# Substitutions in a minibinder against a RelE/ParE family toxin

The starting design is a 94-residue minibinder that sits against a bacterial RelE/ParE family toxin from a type II toxin-antitoxin system. Its fourth strand pairs with a target strand, its fourth helix lies across the target's helices, and the acidic loop between the two meets a basic patch.

Target sequence: MAYQITIRKRAVKILEDINEPFYSKIKKAVYSLADNPRPTGYKKLKGRNGYRIRVSNYRIIYEVFDDVLLVDVITLGHRKDIY

Starting binder sequence: MARYFIYLLQDVDMDRLRRLAEEAARKYGAILESVLPREEIVRFNRENGLPESANRGAGLVVAQATRDNVLSMALELMYRLDVDVLIIKEAESR

All structures are computed rather than measured, as is every verdict on stronger, weaker or unchanged binding. Each trial makes one substitution in the baseline, the best design so far.

## Trial 1: V85Y

Binder V85, in strand 4, forms a backbone hydrogen bond with target I7. How does tyrosine fare here?

Result: The variant ranks lower than the baseline, and its placement on the target is uncertain. The large ring may crowd the paired strands.

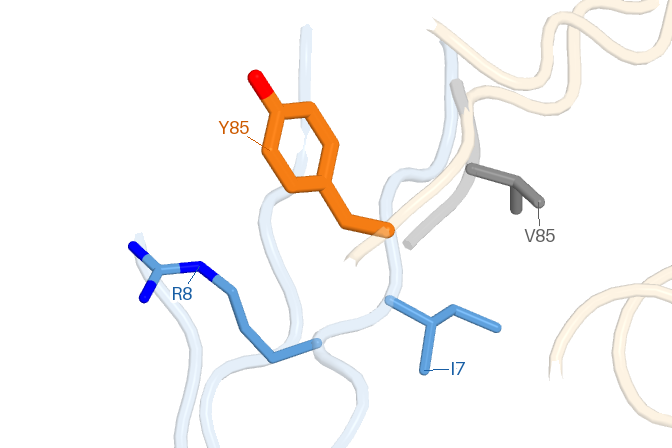
V85Y beside target I7 and R8, with the old side chain gray, the new one orange and target residues blue. Dashes in these pictures mark polar contacts in a single prediction; the text follows the consensus of the predictions, so the two can differ.

## Trial 2: R67E

In helix 4, binder R67 rests against target Y31 and forms a salt bridge with target D35. What does reversing its charge do?

Result: The design ranks far higher, and R67E joins the baseline. E67 still touches Y31 but puts a negative charge near D35, so the contacts do not explain the gain.

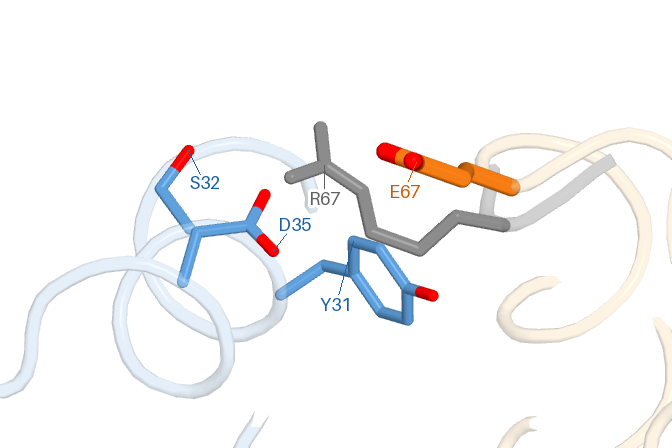
R67E with target Y31, S32 and D35.

## Trial 3: I88Q

Binder I88, in strand 4, lies against target Q4. What happens with a polar glutamine in its place?

Result: It ranks far lower, with no reliable binding arrangement. Isoleucine's branched hydrocarbon may support both the strand and its fit against the target.

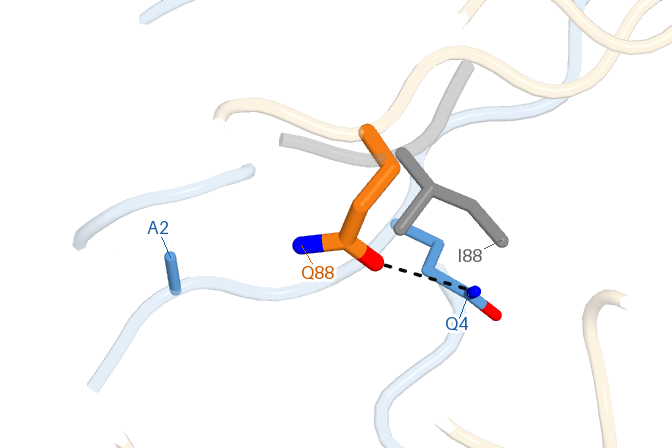
I88Q with target A2 and Q4.

## Trial 4: L75Q

From helix 4, binder L75 nestles among target V12, L15 and K27. How does glutamine compare?

Result: This variant ranks much lower and cannot be placed with confidence. A polar amide probably suits this largely hydrophobic patch poorly.

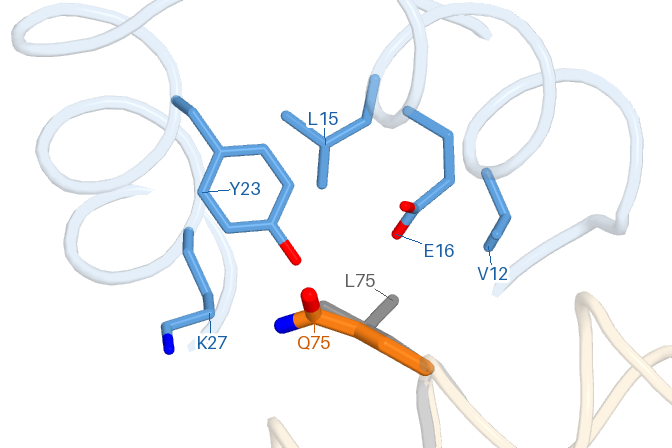
L75Q laid onto the earlier design's pose, near target V12, L15, E16, Y23 and K27.

## Trial 5: I87E

Binder I87, in strand 4, meets target I5 through both packing and a backbone hydrogen bond. What follows from substituting glutamate?

Result: The design ranks far lower, and its docking is unresolved. The likely cost is burying a charge beside the paired strands.

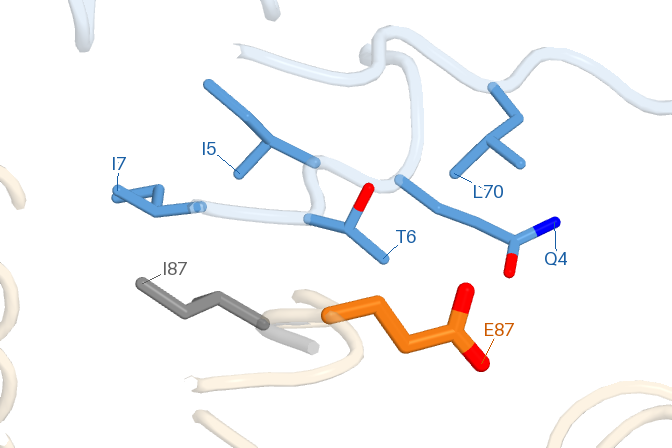
I87E overlaid on the earlier design's pose, with target Q4, I5, T6, I7 and L70.

## Trial 6: I88T

Binder I88 contacts target Q4. How does threonine, similarly branched but smaller and polar, perform?

Result: Threonine ranks far lower. It hydrogen-bonds to Q4, but packing is lost between binder M78 and target R8, and between binder I87 and target I5. Taken with I88Q, this suggests that the position needs hydrophobic bulk.

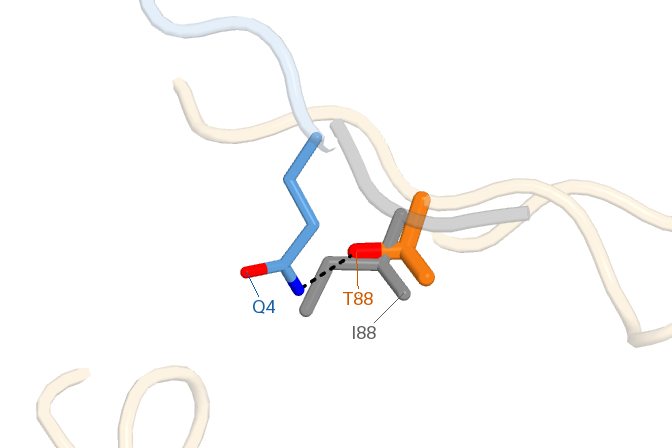
I88T beside target Q4.

## Trial 7: P51D

Binder P51 sits in a loop and only grazes target Q4. What is the effect of aspartate?

Result: The variant ranks much lower. D51 makes no consistent target contact, and binder S53 loses its hydrogen bond to Q4. Proline's rigidity may hold this segment in position.

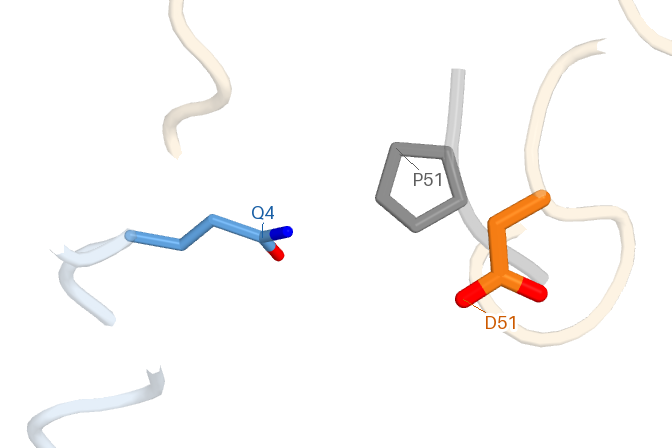
P51D near target Q4.

## Trial 8: L86Y

Binder L86, in strand 4, leans on target T6. Where does a tyrosine variant rank?

Result: It ranks far lower, without a dependable pose. The larger ring may not fit where the strands meet.

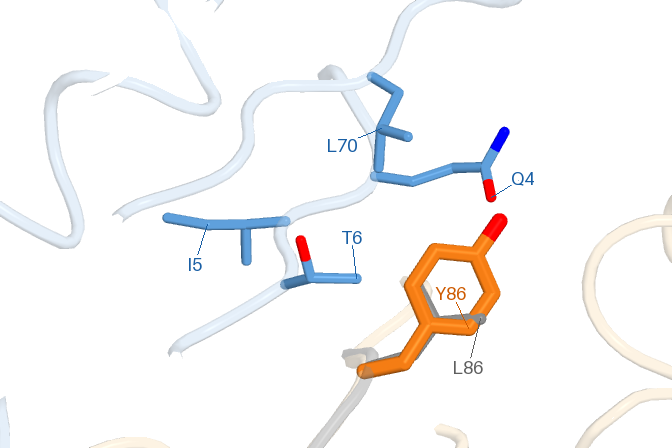
L86Y superimposed on the earlier design's pose, with target Q4, I5, T6 and L70.

## Trial 9: Y4R

Binder Y4, in strand 1, makes only glancing contact with target Y31. What does arginine do here?

Result: Arginine ranks far lower, leaving the binder's position uncertain. So slight a contact hardly explains this, but the tyrosine may support the binder's own fold.

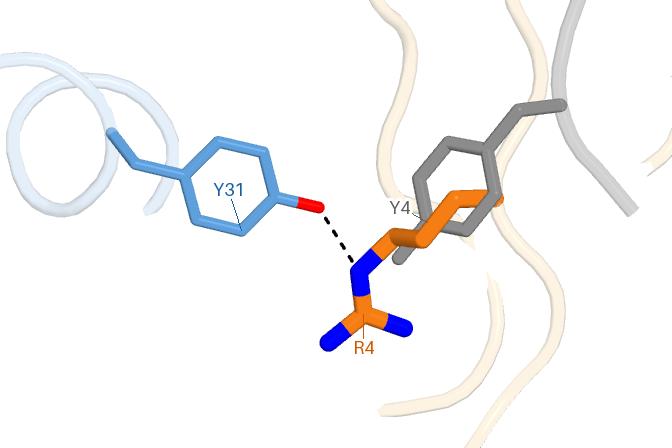
Y4R near target Y31.

## Trial 10: D84S

Binder loop residue D84 touches target R8 and hydrogen-bonds to the backbone of target K9. How does a small, neutral serine compare?

Result: The design ranks much lower, and no trustworthy pose emerges. In this baseline, aspartate may help anchor the loop at the basic patch.

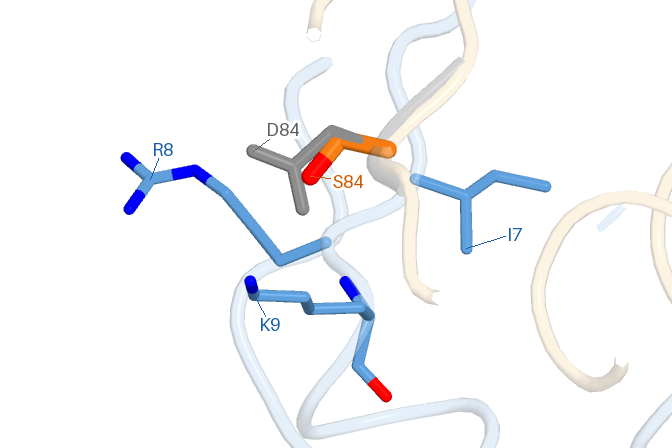
D84S laid onto the earlier design's pose, beside target I7, R8 and K9.

## Trial 11: D82W

In the same loop, binder D82 forms salt bridges with target K9 and K13 and also rests against K9. What happens with tryptophan?

Result: The ranking is about the same, so the baseline keeps D82. W82 lies against both lysines, while target K9 gains packing from binder M78 and a salt bridge from binder D84. These contacts may offset the lost charge pairs.

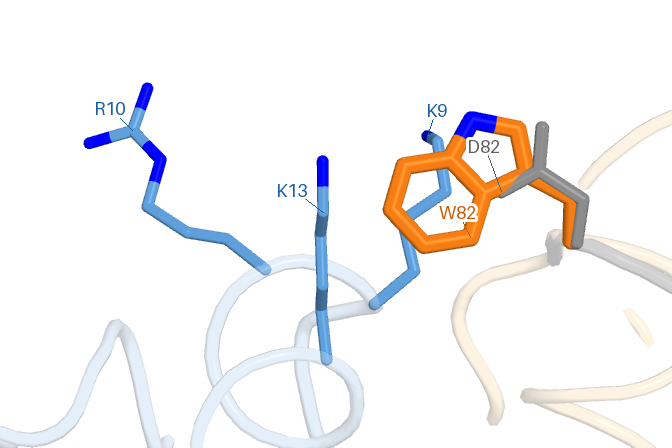
D82W with target K9, R10 and K13.

## Trial 12: M78G

Binder M78, in helix 4, contacts target I7, R8 and V12. What comes of removing its side chain?

Result: Glycine ranks higher, and M78G is carried forward. G78 only brushes V12, but binder R56 gains a hydrogen bond to target T6, and binder L75 and Y79 reach target I7 and K13, respectively. Binder L86 and I87 lose their packing against target T6 and I5. Removing bulk may let the helix settle more favorably.

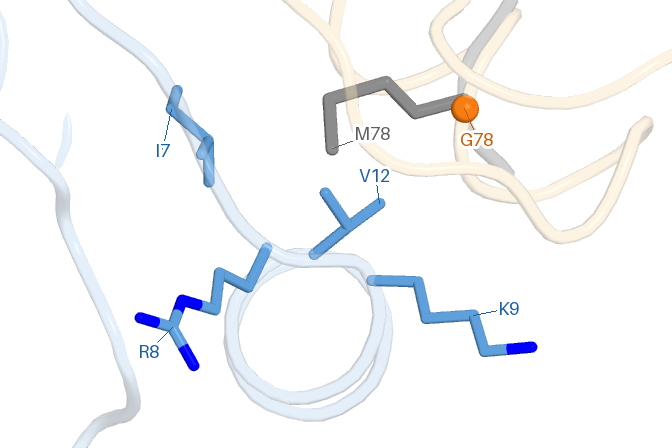
M78G with target I7, R8, K9 and V12.

## Trial 13: D82L

Binder D82 still pairs with target K9 and K13. How does a nonpolar leucine fare?

Result: It ranks roughly level with the baseline and is not kept. L82 just skims K9, and binder Y79 gains a hydrogen bond to target D17. As with D82W, the salt bridges appear dispensable.

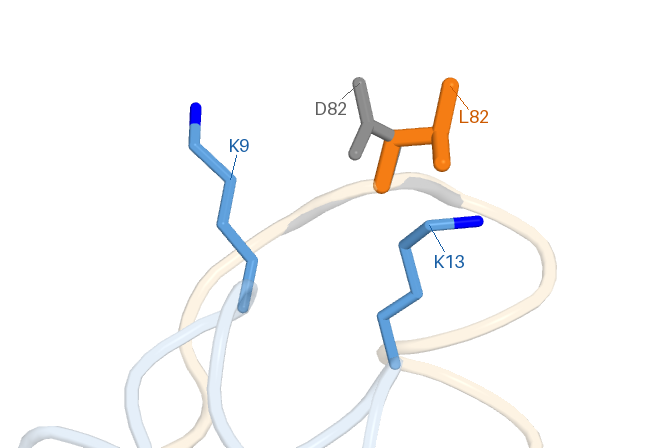
D82L beside target K9 and K13.

## Trial 14: L71Y

Binder L71, in helix 4, sits against target K27 and Y31. What does tyrosine do at this position?

Result: The variant ranks higher and becomes the baseline. Y71 keeps both contacts and extends to target I5 and I7. Binder D68 gains a backbone hydrogen bond with K27, plus packing and a hydrogen bond with Y31. The ring probably fills space between the target's strand and helix.

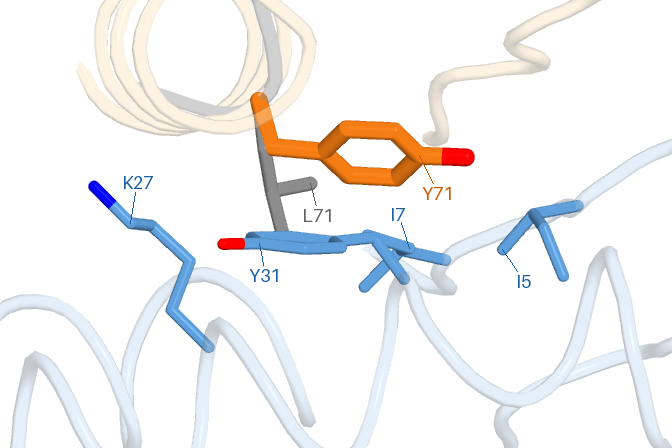
L71Y among target I5, I7, K27 and Y31.

## Trial 15: D84S

With M78G and L71Y now present, binder D84 still touches target R8 and hydrogen-bonds to the K9 backbone. How does serine rank in this setting?

Result: The design ranks about the same, and D84 stays. S84 preserves both contacts, and binder Y79 gains a hydrogen bond to target D17. The contrast with trial 10 suggests that the reshaped interface depends less on this aspartate.

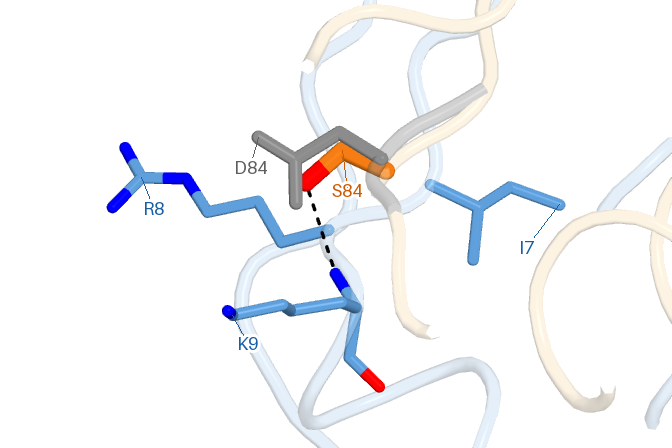
D84S with target I7, R8 and K9.

## Trial 16: I87H

Binder I87 now lies against target I7 while keeping its backbone hydrogen bond with target I5. What is the effect of histidine?

Result: Histidine ranks far lower. The backbone bond survives, but H87 contacts target Y31 instead of I7, and binder E67 and D68 lose their hold on Y31. Together with I87E, this points to a need for a nonpolar side chain.

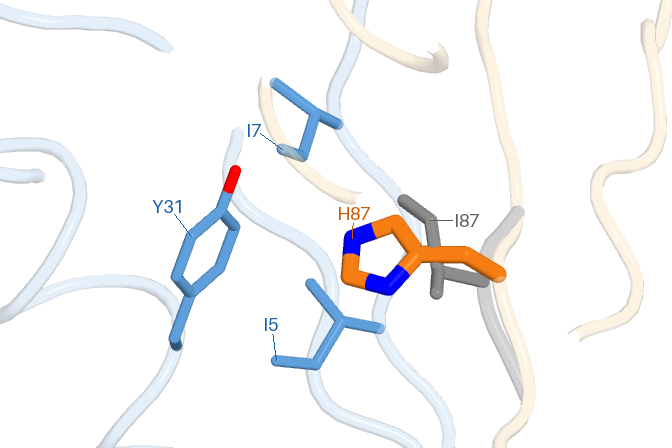
I87H with target I5, I7 and Y31.

## Trial 17: E76N

Binder E76, in helix 4, lightly touches target E16. What happens when neutral asparagine replaces it?

Result: The ranking is essentially unchanged, and the baseline stands. N76 touches E16 just as lightly, so the charge here probably matters little.

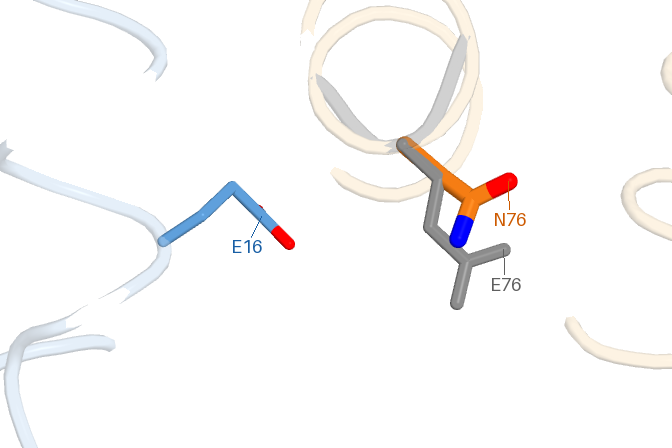
E76N near target E16.

## The resulting design

The best design carries R67E, M78G and L71Y. It ranks far higher than the start, and its interface is predicted with confidence.

Final binder sequence: MARYFIYLLQDVDMDRLRRLAEEAARKYGAILESVLPREEIVRFNRENGLPESANRGAGLVVAQATEDNVYSMALELGYRLDVDVLIIKEAESR

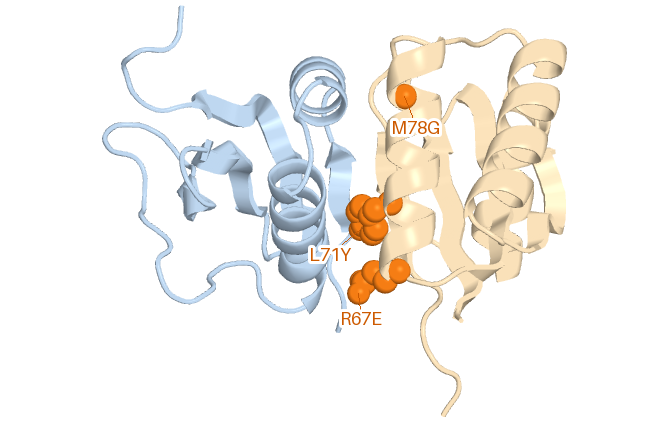
The final complex, with the target pale blue, the binder pale orange and side chains that differ from the start as orange spheres.

## What this target wants from a binder

The predictions favor a strand whose backbone pairs with target I5 and I7 and whose side chains are aliphatic: binder V85, L86, I87 and I88. They disfavor tyrosine at 85 or 86 and polar replacements at 87 or 88.

Along the binder's helix, they favor tyrosine at 71 to span the target's strand and helix, hydrophobic leucine at 75, and glycine over methionine at 78. Glutamate is preferred to arginine at 67, for reasons the contacts leave open. Binder P51 and Y4 are best retained despite their modest contact with the target.

Predicted binding is more tolerant at binder positions 76 and 82, where the negative charge is optional. Position 84 hydrogen-bonds to the target's K9 backbone, and aspartate is the safer choice there, since serine matches it only in the baseline carrying M78G and L71Y.